Designing a minibinder against general stress protein 16O

Target, general stress protein 16O from Planctomycetia (possibly one domain of it): MSRQTAIAKLRAVLFQRRELIRSALRGDLHALRQLKNASGELADVALDSSDEEVSSQRAELESHELDAIDNALSRMNSGKFGNCEGCDKKIPLARLEILPFATLCIACQVKLENSGFADWTELTSSA

Starting binder, 63 residues: MSILFLKKQIKYAESKLEEYEKKLDEDSDDDDELEYTKEFIEELKEDYEYLKNRLEEKEKKNR

Computed backbone of the complex, before any changes:
Amino acid sequence: MSRQTAIAKLRAVLFQRRELIRSALRGDLHALRQLKNASGELADVALDSSDEEVSSQRAELESHELDAIDNALSRMNSGKFGNCEGCDKKIPLARLEILPFATLCIACQVKLENSGFADWTELTSSA
Amino acid sequence: MSILFLKKQIKYAESKLEEYEKKLDEDSDDDDELEYTKEFIEELKEDYEYLKNRLEEKEKKNR
Repeated sequence: MSRQTAIAKLRAVLFQRRELIRSALRGDLHALRQLKNASGELADVALDSSDEEVSSQRAELESHELDAIDNALSRMNSGKFGNCEGCDKKIPLARLEILPFATLCIACQVKLENSGFADWTELTSSA
Repeated sequence: MSILFLKKQIKYAESKLEEYEKKLDEDSDDDDELEYTKEFIEELKEDYEYLKNRLEEKEKKNR
């Protein structure tokens, strides 16, 4: 399978995953709204604060996943997807399949994490 | 990357490992495809170990 064909398949998967996450986020936000409305209407309604916290954590995760998918799709549209920003080598397709937002190969990502910088460009420019 | 996101990506990587290891058990009429699948599995294991190490580091930080 060619790299371009593999990226096109990944793009299609990301479109579908994005829509699933959008639907899940809408449901989680509706659940949060209903929990807050129940608290305001019924004094003895058993509102579990852990249920509200679980729903809030799920919505935050879903929002982060949406941001990651949108970033990956933007990189595909601009032609920057799949090239390591640290070393310019092609990022392995296996890495992109499980981390489509990855902008660094594993080696460069580990170097960045060990350096304490938040961005590879900050590390290289400080040299 | 949050702990919850890392856990989801680790589960996804495990599912993909199972999928591709199953492909190795199937007869293939293309030796190049079989070699590609073996290379893909090795790369996926490397990323899987990276994700597990990241999760372990974050859990230590939260303890």

The site is mostly helical and mixes nonpolar and charged side chains. The binder's first helix lies against target L61, E65, E97, I98 and F101. Its second covers the target stretch from P92 to L99 and reaches I106, V110 and E113. All structures and outcomes here are computed rather than measured, so even a plausible effect on binding is only a prediction.

Each round makes substitutions in the parent, the best binder so far, and is compared with it.

Round 1. What does Y to H at position 20 do? Result: predicted binding is unchanged, and the parent stays. This first-helix tyrosine only grazes target E97, as does the smaller histidine, so little changes at the interface.

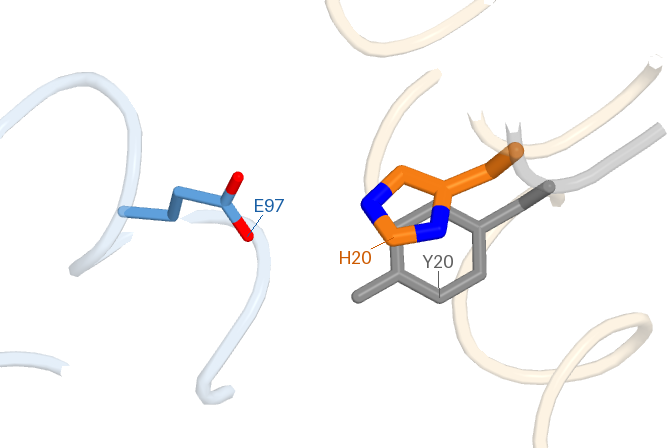
Y to H at position 20 near target E97, with the old side chain gray, the new one orange and target residues blue. Throughout, dashed lines are the polar contacts of just the one model drawn; some don't hold up in repeat predictions, and the text doesn't count them.

Round 2. How does K to L at position 16 fare? Result: it is predicted to improve binding, and this design becomes the parent. The first-helix lysine forms a salt bridge with target E97, whereas leucine only packs against it. Binder Y12 gains packing and a hydrogen bond with E97, and binder M1 meets target F101, while binder L4 leaves target L61. The salt bridge appears dispensable, perhaps because exposed charge pairs compete with water.

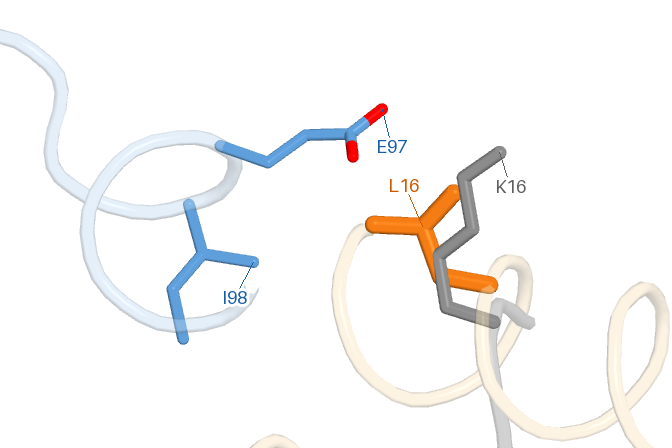
K to L at position 16, with target E97 and I98.

Round 3. What follows from F to V at position 5, E to D at 33 and L to T at 51? Result: predicted binding is reduced, and the parent stays. In the first helix, F5 covers target L61, E65 and F101, but valine just brushes L61. In the second, threonine gives up the hold of L51 on target I98 and L99. Position 33 has no lasting contact either way. Lost nonpolar packing is a likely cause, though no single substitution can be blamed.

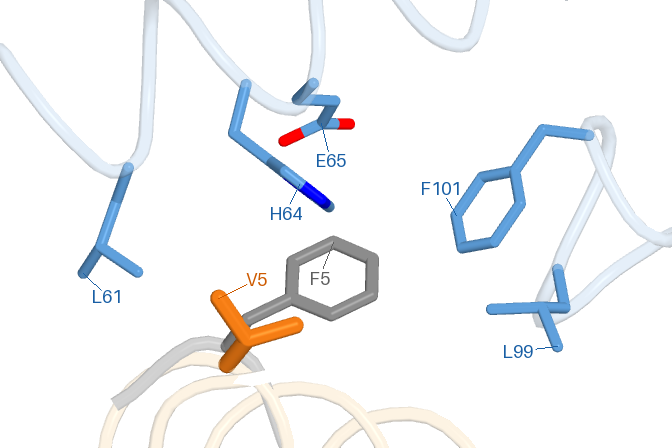
F to V at position 5, with target L61, H64, E65, L99 and F101.

Round 4. What about F to V at position 5, Y to W at 50 and L to V at 51? Result: this is a far poorer predicted binder, and it is dropped. No reliable bound arrangement emerges, so the new contacts are unknown. The substitutions shrink two packing residues and replace Y50, which lies against target Q109, V110 and E113 and hydrogen bonds to the last.

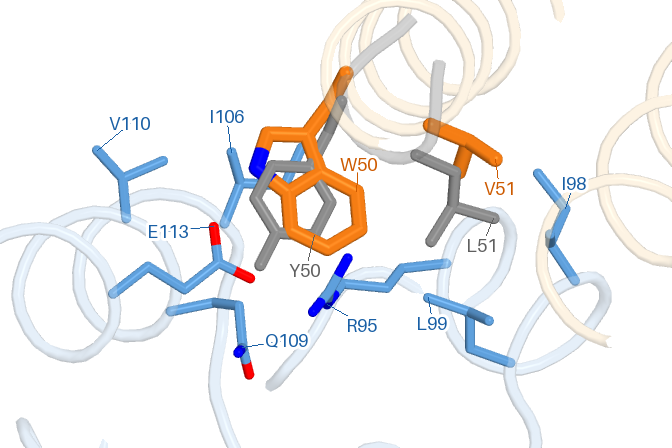
Y to W at position 50 and L to V at 51, with target residues including L99, V110 and E113.

Round 5. Does E to D at position 43 matter? Result: predicted binding is unchanged, so the parent is retained. Both acids pack against target P92 from the second helix, and binder E46 picks up target I106. The shorter side chain seems sufficient.

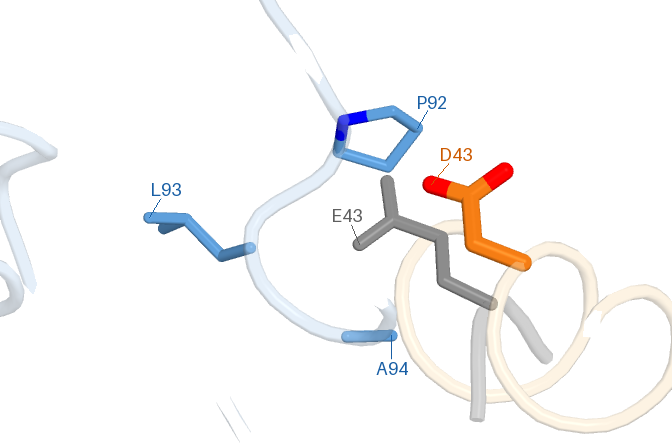
E to D at position 43, with target P92, L93 and A94.

Round 6. What is the effect of E to D at position 46? Result: the substitution is computed to be neutral and is not kept. Either acid only skims target I106, suggesting that this second-helix position contributes little. Binder D47 loses contact with target I98 at no evident cost.

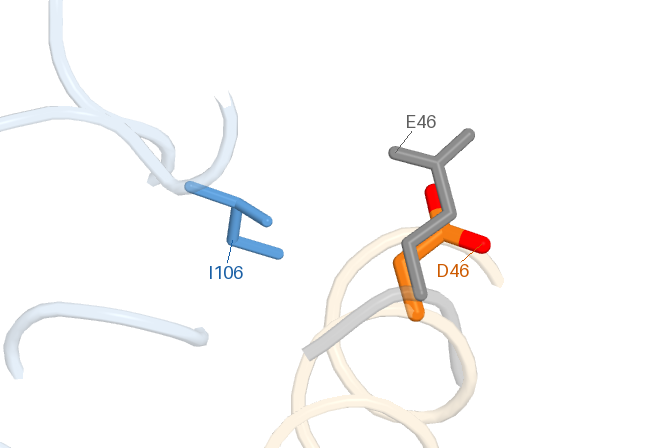
E to D at position 46, with target I106.

Round 7. How does Q to R at position 9 fare? Result: no change in affinity is expected, and the parent stays. Arginine preserves the hydrogen bond from this first-helix position to the backbone of target I98, packs on L99 and forms a salt bridge with E65. It also nears the positive charge of target R17, which may offset those gains.

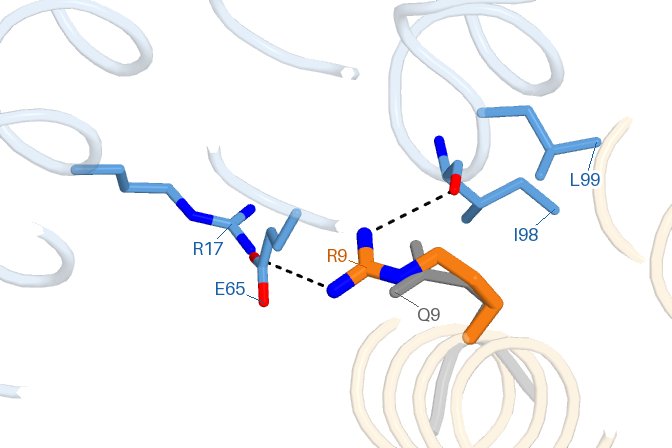
Q to R at position 9, with target R17, E65, I98 and L99.

Round 8. What comes of Y to R at position 12, F to M at 40 and D to T at 47? Result: the set is predicted to impair binding and is discarded. In the first helix, R12 gives up the tyrosine's packing on target E97 and I98, hydrogen bonds to the E97 backbone and lies against target R17. In the second, M40 covers target L93 and A94 as phenylalanine does, while T47 keeps packing on target R95 and I98 but loses I106 and the R95 salt bridge. Repulsion between the arginines may contribute, but it is not tested alone.

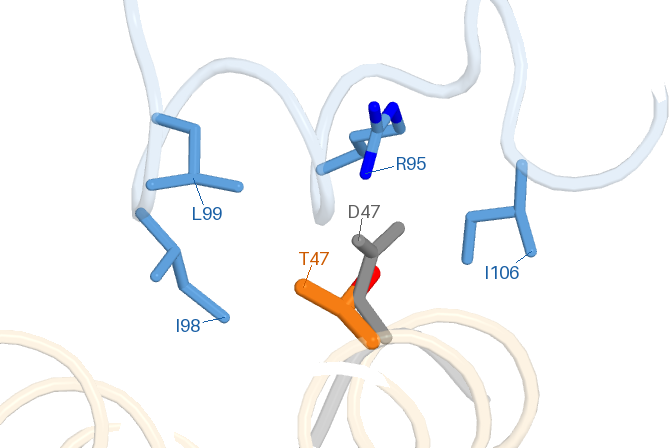
D to T at position 47, with target R95, I98, L99 and I106.

Round 9. What does L to Q at position 16 do? Result: predicted binding is unchanged, and leucine stays. Glutamine trades packing on target E97 for a hydrogen bond, and binder Y20 also bonds to E97. Since both uncharged residues serve, the gain in round 2 may owe more to removing lysine than to adding a nonpolar group.

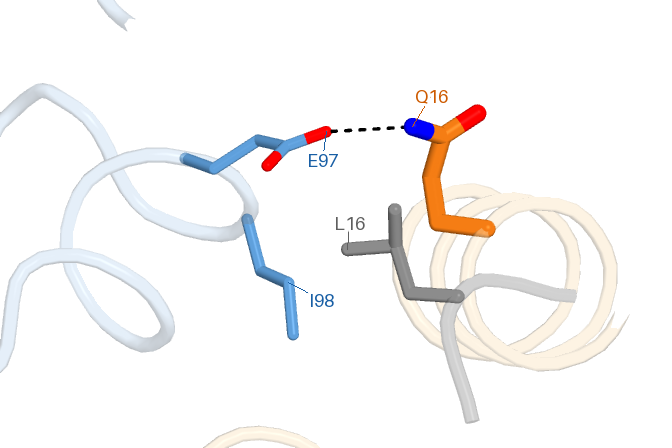
L to Q at position 16, with target E97 and I98.

Round 10. What about Q to Y at position 9? Result: it is computed to be neutral, and the parent is retained. Tyrosine drops the hydrogen bond to the backbone of target I98, bonds to E65 instead and packs on E65, L99 and F101. Meanwhile binder Y12 loses target E97 and binder M1 loses target F101, so gains and losses may cancel.

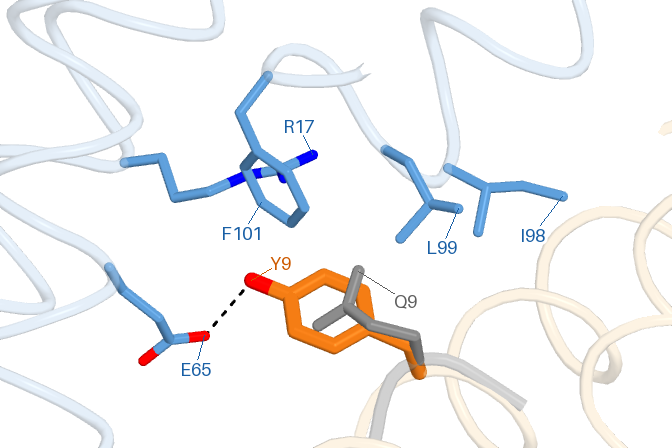
Q to Y at position 9, with target R17, E65, I98, L99 and F101.

Round 11. Does D to E at position 47 make a difference? Result: affinity is expected to stay about the same, and aspartate remains. The longer acid keeps the salt bridge to target R95 and the packing on I98, but not on I106. Binder E43 gains a hydrogen bond to the backbone of target A94, while binder L51 slips off target L99.

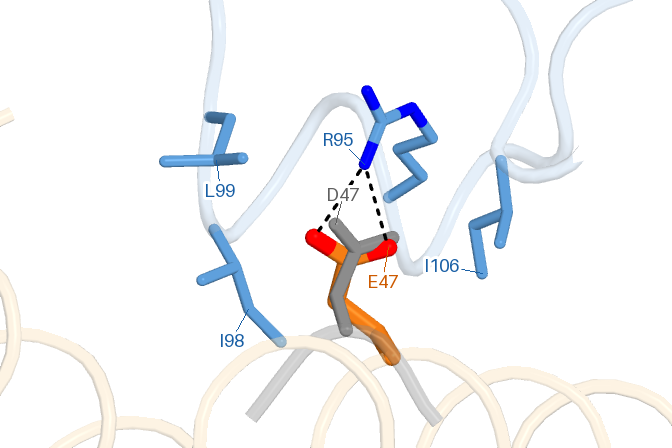
D to E at position 47, with target R95, I98, L99 and I106.

Round 12. What follows from L to M at position 44, D to T at 47 and Y to H at 50? Result: predicted binding is improved, and all three enter the new parent. Along the second helix, M44 packs on target A94 and I98, as leucine does. T47 replaces the R95 salt bridge with a hydrogen bond and reaches target L99. H50 keeps the hydrogen bond to target E113 and shifts its packing to I106. Binder L16 also gains target I98, and binder Y20 replaces Y12 against target E97. The fit around I98 may be closer, but this round cannot divide the credit.

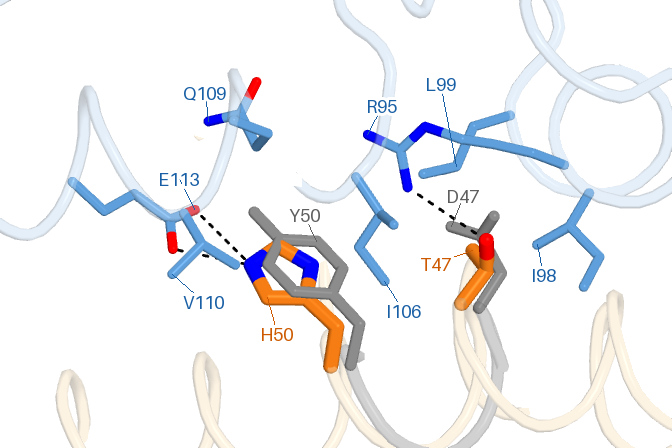
D to T at position 47 and Y to H at 50, with target residues including R95, L99, I106 and E113.

Round 13. How do L to V at position 4, L to H at 51 and R to K at 54 fare? Result: predicted binding is sharply reduced, and the parent stays. V4 packs on target L61, which leucine only grazes. H51 still meets target L99, and K54 keeps the salt bridge to target E113. However, the binder shifts on the target, and its T47 loses L99. The contacts hardly explain so large a loss, though polar histidine may suit L99 poorly.

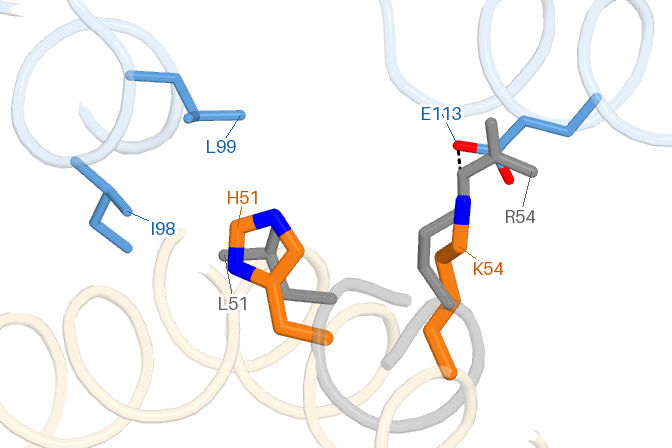
R to K at position 54 and L to H at 51, with target I98, L99 and E113.

Round 14. What comes of L to Q at position 16, M to G at 44 and L to Y at 51? Result: the set is computed to be strongly unfavorable and is dropped. The binder has no dependable placement. Glutamine is tolerated in round 9, so suspicion falls on the other two. Glycine removes the side chain covering target A94 and I98 and tends to destabilize helices, while tyrosine may be too bulky beside target L99.

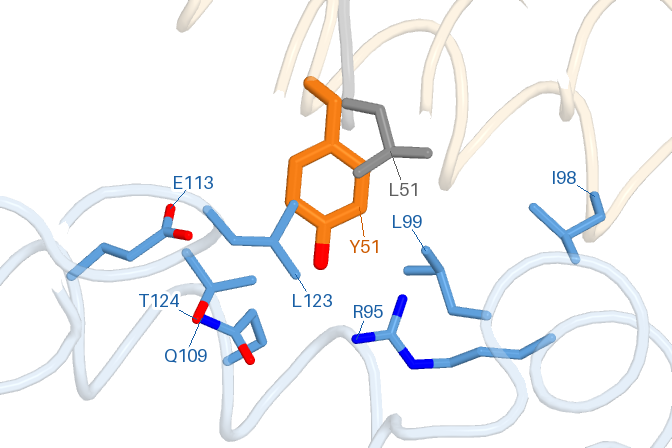
L to Y at position 51, with target residues including I98, L99 and E113.

Round 15. What does M to F at position 44 do? Result: it is expected to reduce affinity, so methionine stays. The ring still packs on target A94 and I98, but binder L16 loses I98 and binder Y12 loses target R17. A rigid ring may keep the first helix from settling as closely.

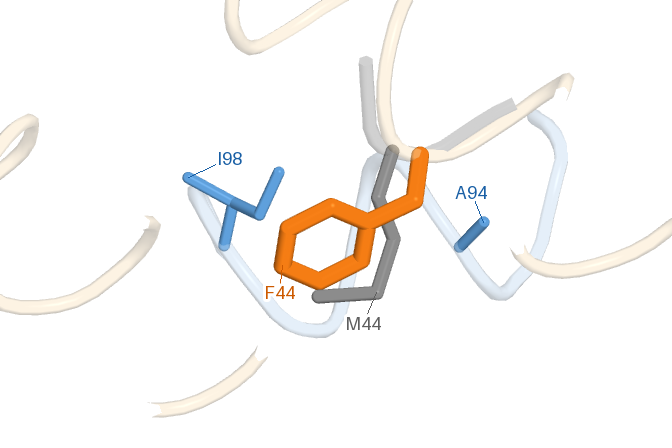
M to F at position 44, with target A94 and I98.

Round 16. What about M to L at position 44? Result: this is a poorer predicted binder, and the parent is retained. Leucine also touches target A94 and I98, yet binder L16 loses I98, and Y12 takes over from Y20 at target E97. This reversal isolates methionine as a contributor in round 12, perhaps because its flexible, unbranched chain fits better.

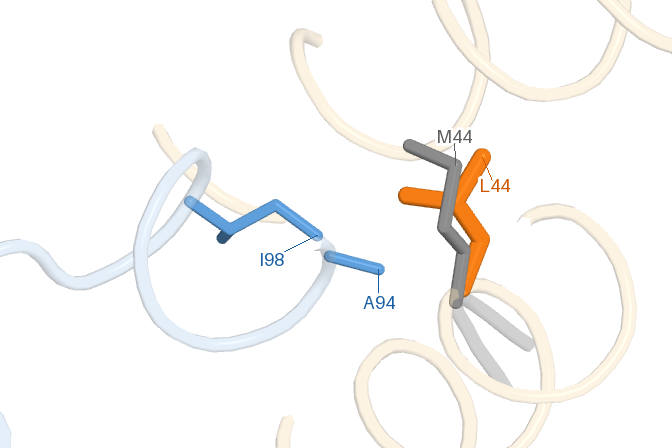
M to L at position 44, with target A94 and I98.

Round 17. How do Y to I at position 12 and M to V at 44 fare? Result: together they are predicted to impair binding, and neither is kept. I12 packs on target I98 instead of R17, and the short V44 scarcely reaches target A94 and I98. Binder L16 and Y20 both lose target E97, and binder K8 approaches the like charge of R17. Poorer filling at 44 is plausible, but either substitution could be responsible.

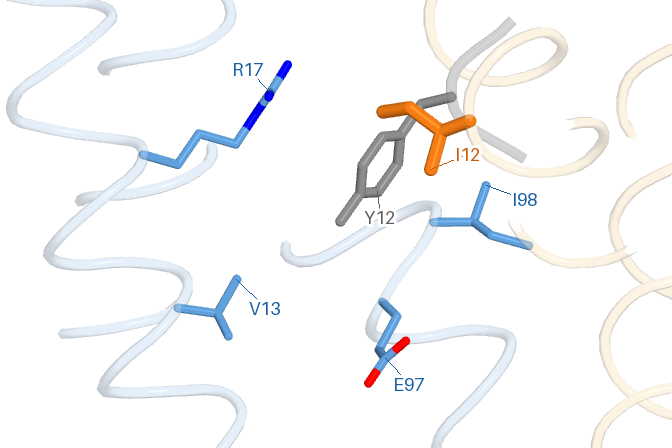
Y to I at position 12, with target V13, R17, E97 and I98.

Round 18. What follows from Q to Y at position 9 with F to M at 40? Result: the pair is expected to enhance affinity and gives a new parent. Y9 keeps this parent's packing on target L99 and F101 and adds packing and hydrogen bonds with R17 and E65. M40 holds target L93 and A94 but releases E97. Binder L4 and Y12 gain packing, while L51 loses target L99. Tyrosine alone is neutral in round 10, so the benefit may come from M40, the pairing or the changed parent.

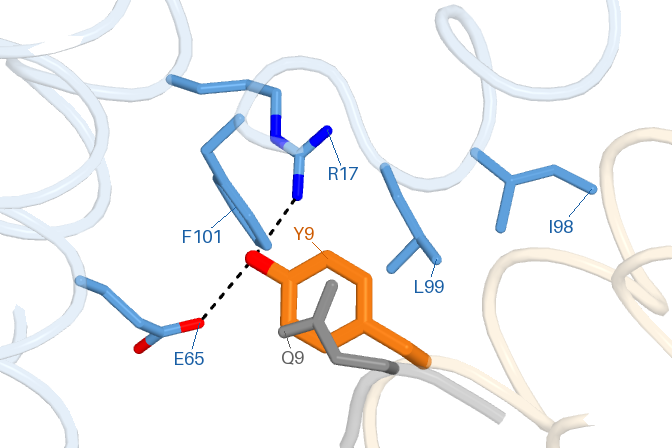
Q to Y at position 9, with target R17, E65, I98, L99 and F101.

Round 19. What does L to Y at position 4 do? Result: it is computed to be favorable and is carried forward. Near the start of the first helix, leucine packs on target Q57, R58 and L61, whereas tyrosine packs only on L61. The hydrogen bond to target R17 passes from binder Y9 to Y12, and binder F5 loses target F101. The ring may cover L61 better, but the contacts do not clearly explain the gain.

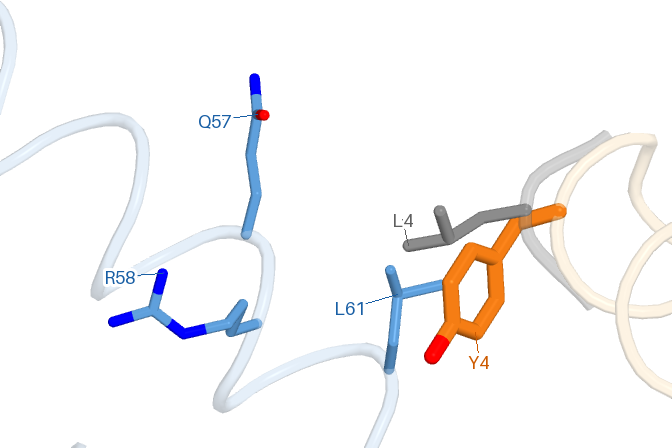
L to Y at position 4, with target Q57, R58 and L61.

The best design combines rounds 2, 12, 18 and 19. It is a far better predicted binder than the start, with a confidently modelled interface.

Final binder: MSIYFLKKYIKYAESLLEEYEKKLDEDSDDDDELEYTKEMIEEMKETYEHLKNRLEEKEKKNR

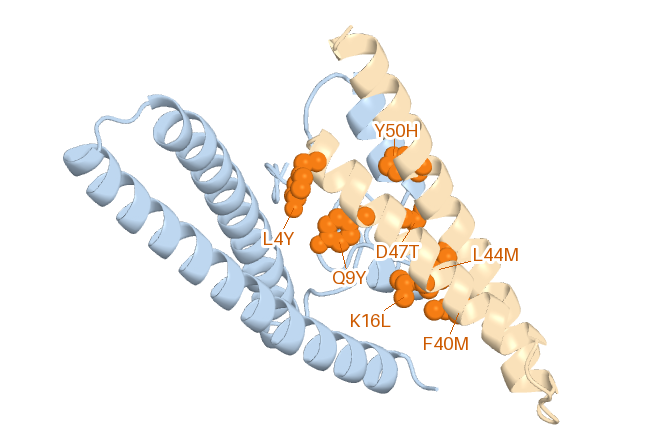
The final complex, with the target pale blue, the binder pale orange and side chains that differ from the start as orange spheres.

For this target, the predictions favor close, uncharged packing around I98 and L99, supplied by binder Y9, Y12, A13, L16, M44, T47 and L51. Position 44 has the clearest preference, with methionine ahead of leucine and phenylalanine. At 16, leucine is preferred to lysine, and glutamine does about as well as leucine. Aromatic residues at 4 and 5 cover target L61, and M40 rests on target A94.

Around this center, the favored design meets the target's charges with hydrogen bonds from Y9 to E65, Y12 to R17, Y20 to E97, T47 to R95 and H50 to E113. Salt bridges remain from binder K8 to target E65 and binder R54 to target E113. Positions 43 and 46 tolerate either acid.

The predictions argue against small side chains at 5 and 44, against replacing Y12, and against replacing L51, although these warnings come from combined substitutions. Added positive charge near target R17 shows no predicted benefit.